User: What is the target?

Model: It is the small subunit of exodeoxyribonuclease 7 from Anaerolineaceae, part of an enzyme that degrades single-stranded DNA.

User: Where does the nanobody sit on it? Here are the sequences.

Target: MTKKTTAITQTPVEELSYEQAYAELDGIVALLEQEQTDLEATIGWFERGQALAKHCQQLLDQAELRIRTLGGELPEDKSDDV

Starting nanobody: QVQLVESGGGLVQAGGSLRLSCAASGSPFSFDVYGWYRQAPGKQRELVAVIVLPNFPMYADSVEGRSTISSDNAKNTVYLQLSSLKPEDTAVYYCNAARKGGHGGSKRPWYWGQGTQVTVSS

The two are predicted to dock like this:
């Protein structure tokens, strides 16, 4: 039986904002660039980094869709001079 | 001239707790990643914990559940709370940090402190 009661709290990647996920990802890249002898830590950082990158991409895709819906691929409000 | 200074080490009984501090000074720039490492006599330096600011901690298995890393960004200071200490936690504890703003295509510079001794008596 593995019961995990820890003071350590890692925010699930899916709960992070774009800015939070990007900031954590950027820091993980710095960790991965540093020479490390701890293979398990390196694998963990790489796996977390991949999840963060995927999440960032999903959020950008959602933002792009919203922008297209508001102004690109739906009838526009005629606020332009024409 | 950038300096990282560890403090808070000392002698503590097994089962006890210590809070280590890592303060950065002398820099016109900030840091966004900090790490804590330790080295016992005759052993290689090993990872203890890292934090990506503002609050993304990650821990080595050997200290999972017995340590907490946190930060005070306004003070350029990171803390490592160690609890349930064991004699095998005896080591010199080192802090390092990565300079924020290394996005220009070069690897980020990392800076190291001189260490603080933690001794856990049985």
């Amino acid at each position: 039986m593995t019961k995990k009661t820890t003071a350590i709290t890692q925010t699930p990647v899916e709960e992070l904002s774009y800015e939070q996920a990007y900031a954590e990802l950027d820091g993980i890249v710095a960790l991965l660039e540093q020479e490390q002898t701890d293979l398990e830590a390196t694998i963990g950082w790489f796996e977390r980094g991949q999840a963060l990158a995927k999440h960032c991409q999903q959020l950008l895709d959602q933002a792009e869709l919203r922008i297209r819906t508001l102004g690109g691929e739906l009838p526009e409000d005629k606020s332009d001079d024409v | 001239q950038v300096q990282l200074v560890e403090s808070g080490g000392g002698l503590v009984q097994a089962g006890g707790s210590l809070r280590l501090s890592c303060a950065a000074s002398g820099s016109p720039f900030s840091f966004d990643v900090y790490g804590w490492y330790r080295q016992a006599p005759g052993k290689q330096r090993e990872l203890v914990a890292v934090i990506v600011l503002p609050n993304f901690p990650m821990y080595a298995d050997s200290v999972e559940g017995r340590s907490t890393i946190s930060s005070d960004n306004a003070k350029n200071t990171v803390y490592l709370q160690l609890s349930s200490l064991k004699p095998e936690d005896t080591a010199v504890y080192y802090c390092n940090a990565a300079r924020k703003g290394g996005h220009g295509g070069s690897k980020r510079p990392w800076y190291w402190g001189q260490g603080t001794q933690v001794t856990v008596s049985s």

Model: It lies across a helical face, with the target's N-terminal stretch nearby. The target offers nonpolar surface at A30, L31 and W45, bordered by acidic E24 and D26 and polar Q34. Numbering is sequential along each chain, with no antibody scheme. All structures and binding outcomes here are computed, not measured. Each mutant alters the nanobody and is compared with the baseline, the best design so far.

User: Is the mutant with A to I at position 98 a poorer binder than the baseline?

Model: Yes, it is predicted to be far poorer. The binder's A98, in CDR3, just grazes target A30, and with isoleucine no reliable complex emerges. The branched side chain may be too bulky here.

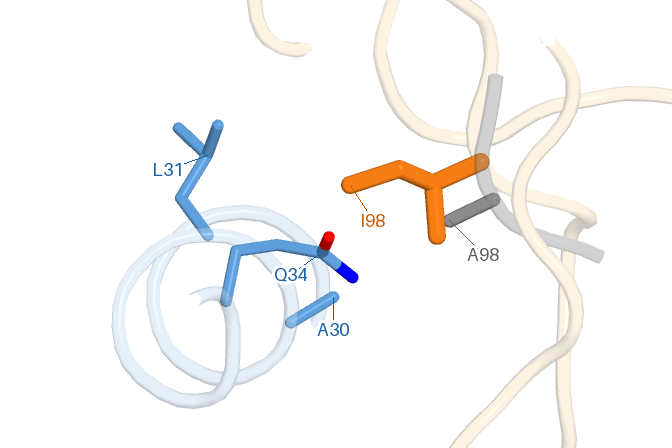
A to I at binder position 98 near target A30, L31 and Q34, with the old side chain gray, the new one orange and target residues blue. Here and below, any dashes link polar atoms that lie close in one sampled model; the text counts only contacts that most of the models share.

User: I need a binder at least as good as the baseline. Does K to R at position 100 clear that bar?

Model: No, it is predicted to fall short. This CDR3 lysine has no lasting target contact, and arginine only brushes target D26. Binder R108 gains a salt bridge to target E33 but loses its hydrogen bond to the D26 backbone, so the cost may be indirect.

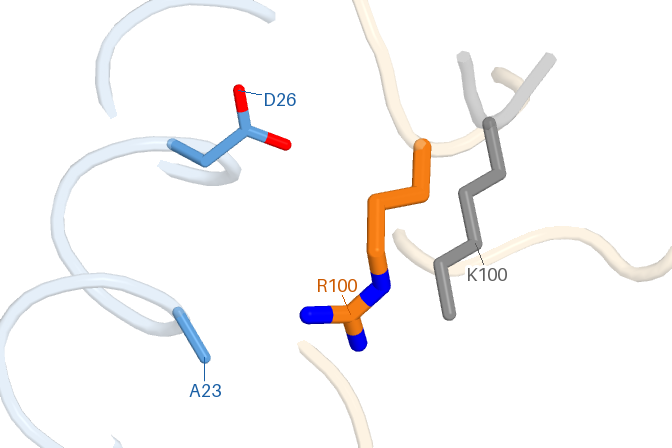
K to R at position 100, with target A23 and D26.

User: Does N to S at position 96 improve binding?

Model: No, predicted binding is much worse, with no dependable pose. The binder's N96, in CDR3, hydrogen bonds to target Q34, and serine is probably too short to do the same.

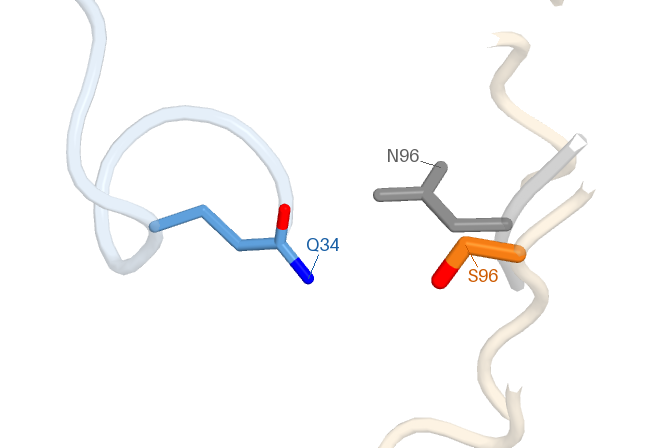
N to S at position 96, with target Q34.

User: Does binding suffer with F to L at position 56, P to G at 57 and R to G at 108?

Model: Yes, severely in the prediction, which finds no convincing complex. In CDR2, F56 rests against target L16, Q20 and E24, while P57 skims target T9 and Q10. In CDR3, R108 forms a salt bridge with target D26. An aromatic ring, a rigid residue and a charge disappear together, so the blame cannot be assigned.

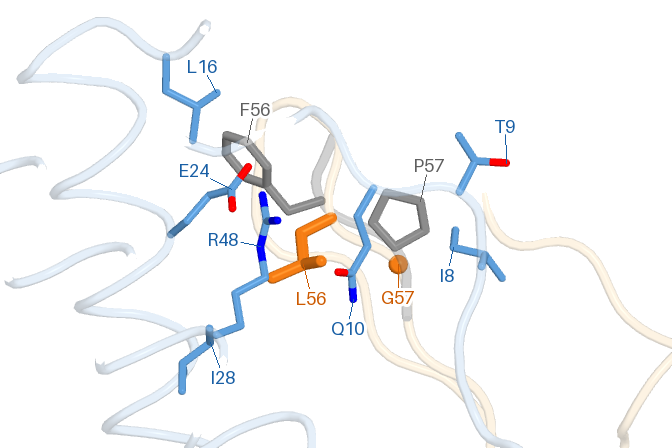
F to L at position 56 and P to G at 57, with target residues including Q10, L16 and E24.

User: Does L to Q at position 53 at least match the baseline?

Model: No, it is expected to bind less well. Either CDR2 side chain only grazes target A23. Despite some gains elsewhere, binder V33 loses target G27 and L31, and binder V50 loses target W45. Leucine may help position that nonpolar packing.

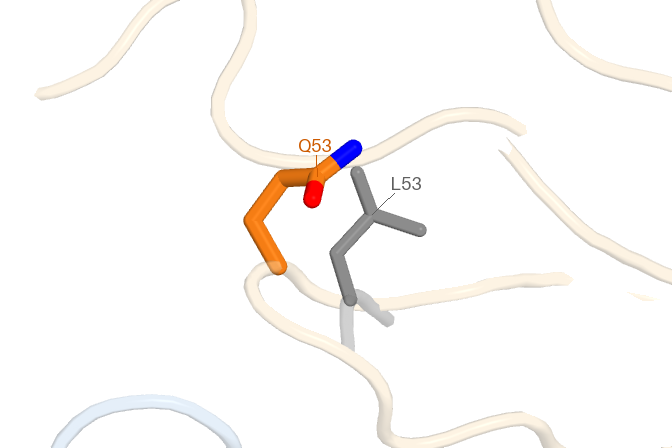
L to Q at position 53, with no target residue close enough to draw.

User: Does W to N at position 110 make a better binder?

Model: No, a far worse one by prediction, and its placement is uncertain. This CDR3 tryptophan covers target A30, L31 and Q34, a broad patch that a small polar amide is unlikely to bury.

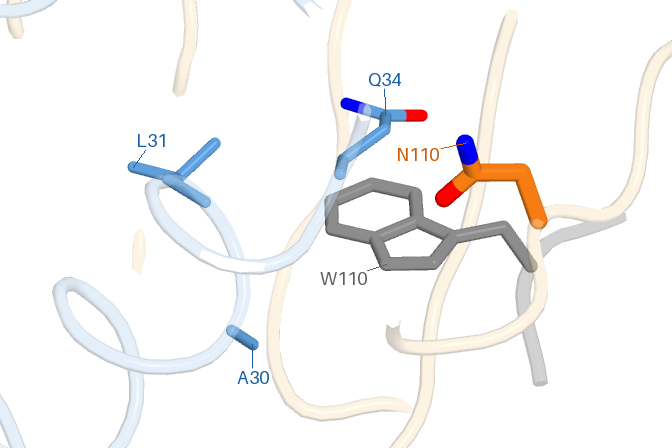
W to N at position 110, superimposed near target A30, L31 and Q34.

User: Is the mutant with P to T at position 54 a poorer binder?

Model: No, it is predicted to be better, and it becomes the baseline. This CDR2 proline makes no steady contact, while threonine lightly touches target I8 and T11. Binder L53 now packs against target A23 and E24, and binder F56 leaves target L16 and Q20. Removing proline's constraint may let the loop settle differently.

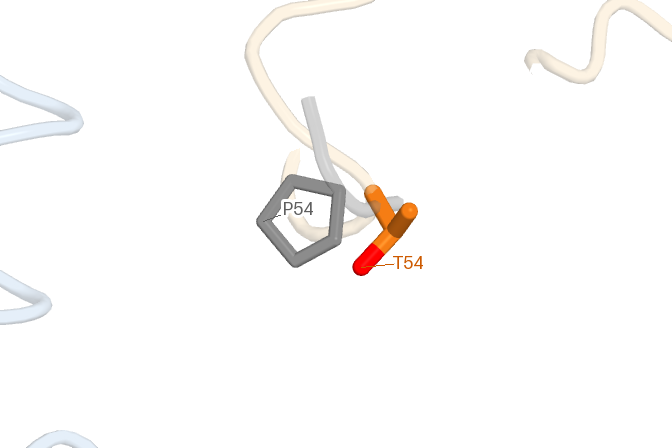
P to T at position 54 in superimposed binders, with no target residue close enough to draw.

User: Does W to R at position 110 clear the bar of this baseline?

Model: No, it is predicted to miss by a wide margin, without a trustworthy pose. Arginine is long, but its charged tip seems a poor replacement for a flat ring over target A30, L31 and Q34.

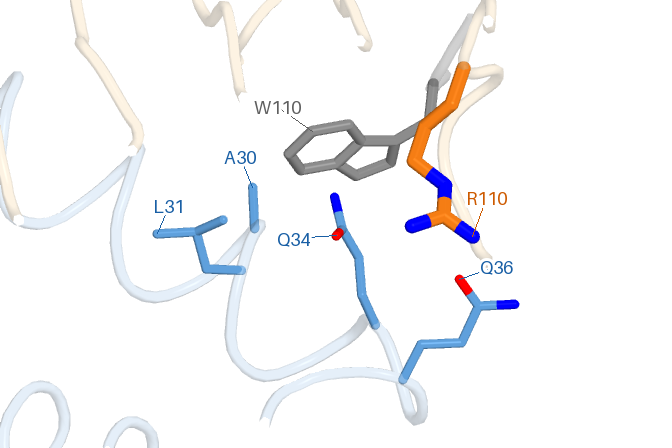
W to R at position 110, with target A30, L31, Q34 and Q36.

User: Do V to T at position 33, V to F at 52 and G to S at 102 improve binding?

Model: No, computed binding is much worse, and no clear pose forms. V33 in CDR1 sits on target G27 and L31, V52 in CDR2 sits on target E24 and G27, and G102 in CDR3 has no steady contact. Added polarity at 33 or bulk at 52 could be responsible, but neither is isolated here.

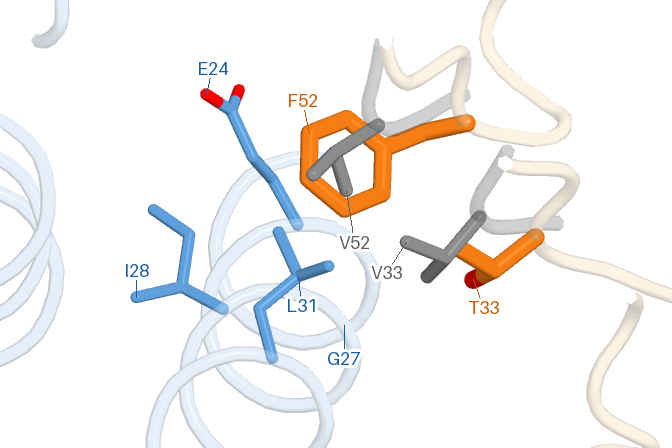
V to F at position 52 and V to T at 33, with target E24, G27, I28 and L31.

User: Is V to Y at position 52 a poorer binder than the baseline?

Model: Yes, far poorer in the prediction, again with no reliable complex. Target G27 has no side chain, so the binder's valine can approach the helix closely beside E24. An aromatic ring probably does not fit, which could also explain the phenylalanine mutant.

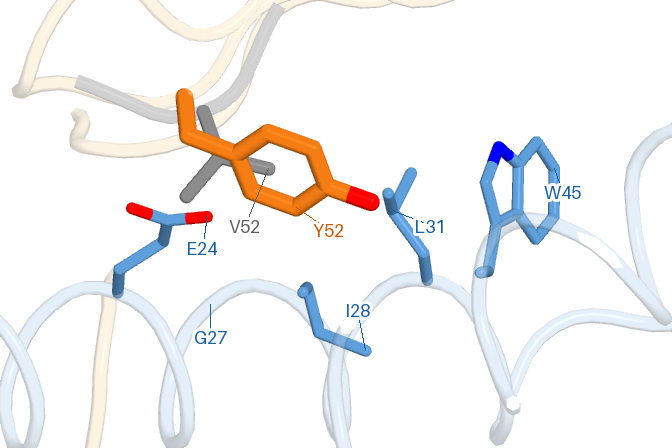
V to Y at position 52, superimposed near target E24, G27 and L31.

User: Does F to H at position 56 keep up with the baseline?

Model: No, it is predicted to fall far behind. In this baseline, the binder's F56 nestles among target Q10, E24, I28, W45 and R48. Histidine gains a hydrogen bond to E24 but loses the other partners, and binder N55 loses its backbone bond to target T11. The pocket appears to prefer a nonpolar ring.

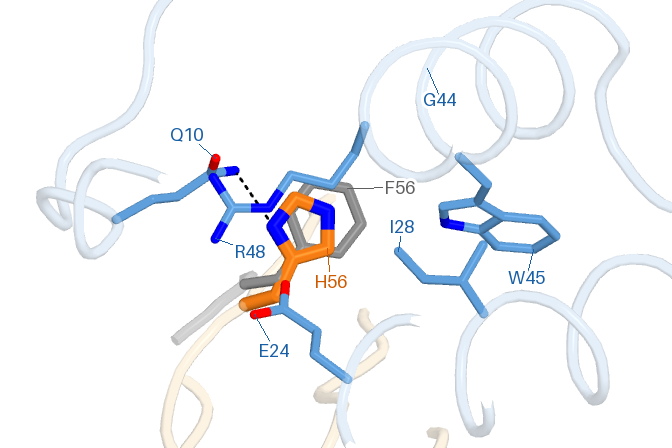
F to H at position 56, with target residues including E24, I28, W45 and R48.

User: Does P to R at position 57 make a better binder?

Model: Yes, it is predicted to, and it becomes the baseline. The binder's proline lies against target I8, T9 and Q10, with a backbone hydrogen bond to Q10. Arginine instead pairs backbone to backbone with T9, and binder F56 and M58 gain packing on I8. Proline lacks a backbone NH, so the benefit may come from strand pairing more than charge.

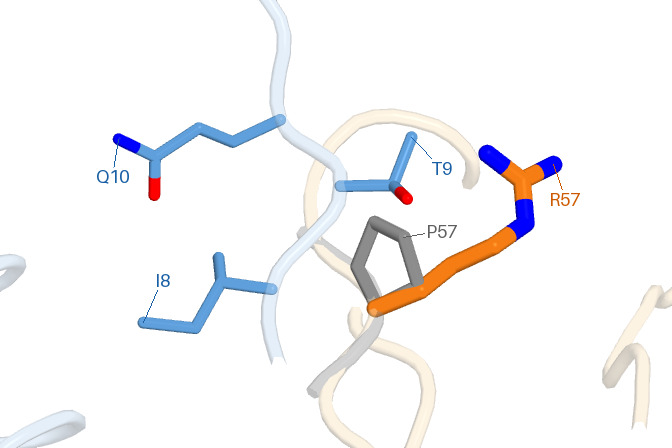
P to R at position 57, with target I8, T9 and Q10.

User: Does M to S at position 58 weaken binding?

Model: No, predicted binding is equivalent, and the baseline stays. This CDR2 methionine contacts target I8, A41, G44 and W45. Serine keeps only W45 but adds a hydrogen bond to it, perhaps offsetting both the reduced packing and the loss of binder R57's bond to target T9.

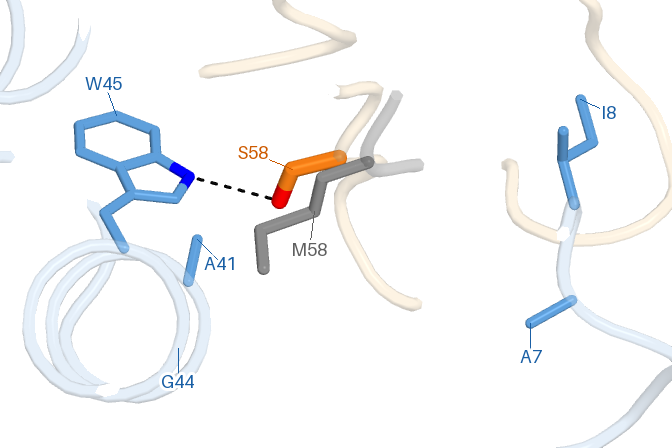
M to S at position 58, with target I8, A41, G44 and W45.

User: Does M to S at position 58, with K to E at 107 and W to D at 110, clear the bar?

Model: No, it is predicted to fall short, though it keeps a pose. Binder S58 again bonds to target W45. In CDR3, position 107 loses its contact with target E33, and D110 keeps target Q34 but gives up A30 and L31. The missing tryptophan is a plausible cause, although this combination cannot establish that.

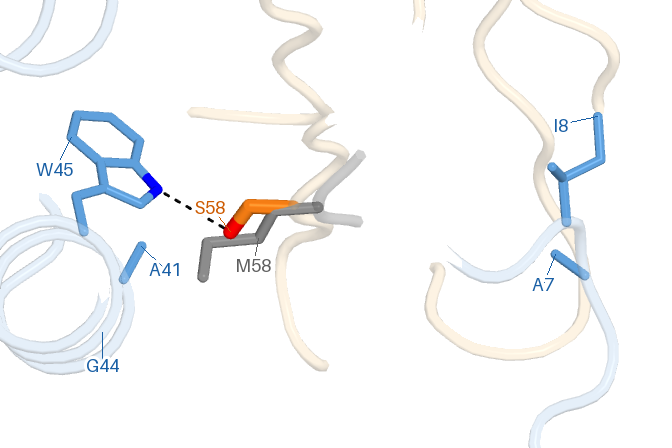
M to S at position 58, with target A7, I8, A41, G44 and W45.

User: Do N to V at position 55, Y to W at 59 and R to M at 108 improve binding?

Model: No, the modelled result is far worse, with no credible pose. In CDR2, N55 and Y59 pair with the backbone of target T11 and A7, and N55 also hydrogen bonds to target E24. Valine has no polar side chain for E24, and methionine cannot replace R108's salt bridge to target D26. Any of the substitutions could contribute.

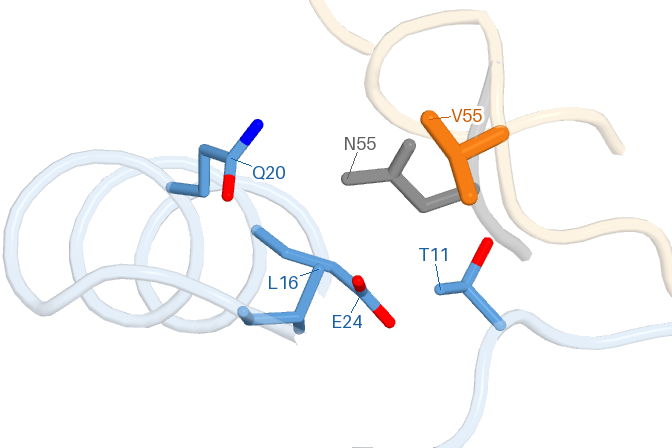
N to V at position 55, superimposed near target T11, L16, Q20 and E24.

User: Is K to E at position 107 alone a poorer binder?

Model: No, it is predicted to be about equal, so the baseline stands. The binder's lysine packs against target E33 without a salt bridge, and glutamate barely reaches it. That contact seems to matter little.

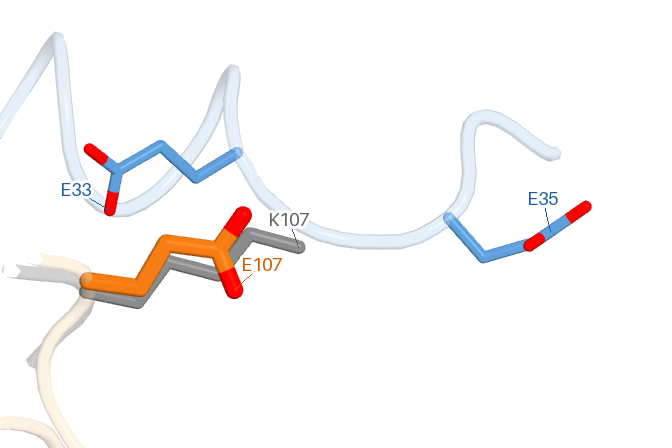
K to E at position 107, with target E33 and E35.

User: Does N to S at position 55, with G to R at 101 and K to E at 107, at least match the baseline?

Model: Yes, it is predicted to surpass it, and all three substitutions carry forward. Binder S55 preserves the hydrogen bonds to target T11 and E24, while E107 has no steady contact. In CDR3, G101 only brushes target D26, whereas R101 packs against it and forms a salt bridge. That charge pair is a likely contributor, though it is not isolated here.

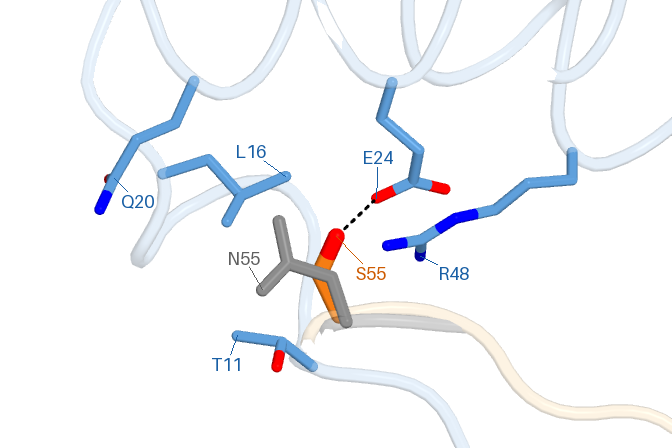
N to S at position 55, with target residues including T11 and E24.

User: Does R to L at position 101 make a better binder?

Model: No, a much worse one by prediction. Leucine makes a backbone hydrogen bond to target D26 but loses the salt bridge and packing, and binder R108 stops packing there too. This supports a role for positive charge at 101.

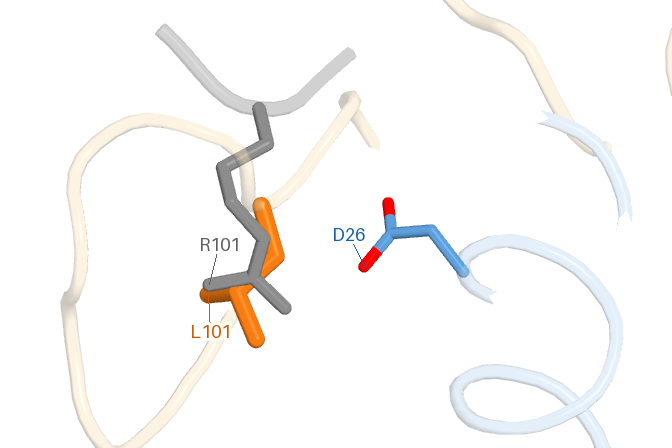
R to L at position 101, with target D26.

User: Which design is best overall?

Model: It carries P to T at position 54, N to S at 55, P to R at 57, G to R at 101 and K to E at 107. It is predicted to bind far better than the start, with a confidently modelled interface.

Final nanobody: QVQLVESGGGLVQAGGSLRLSCAASGSPFSFDVYGWYRQAPGKQRELVAVIVLTSFRMYADSVEGRSTISSDNAKNTVYLQLSSLKPEDTAVYYCNAARKRGHGGSERPWYWGQGTQVTVSS

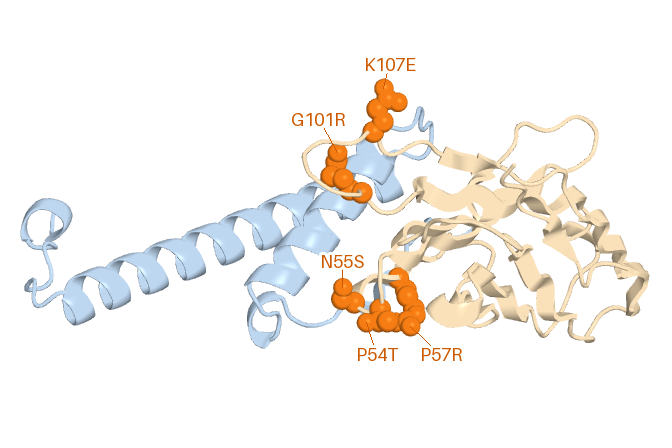
The final complex, with the target pale blue, the binder pale orange and the changed side chains as orange spheres.

User: What does this target want from a binder?

Model: The predictions favor nonpolar cover on the helices: binder F56 among target I8, I28 and W45, binder W110 over target A30 and L31, and compact valines at 33, 50 and 52. They also favor a proline-free CDR2 whose backbone at 55, 57 and 59 pairs with target T11, T9 and A7. Around the edge, binder R101 and R108 meet target D26, binder S55 bonds to target E24, and binder N96 to target Q34.

Positions 58 and 107 tolerate the substitutions tried. The predictions argue against bulk at 52 or 98, polar replacements at 53, 56 or 110, a shorter side chain at 96, arginine at 100 and leucine at 101.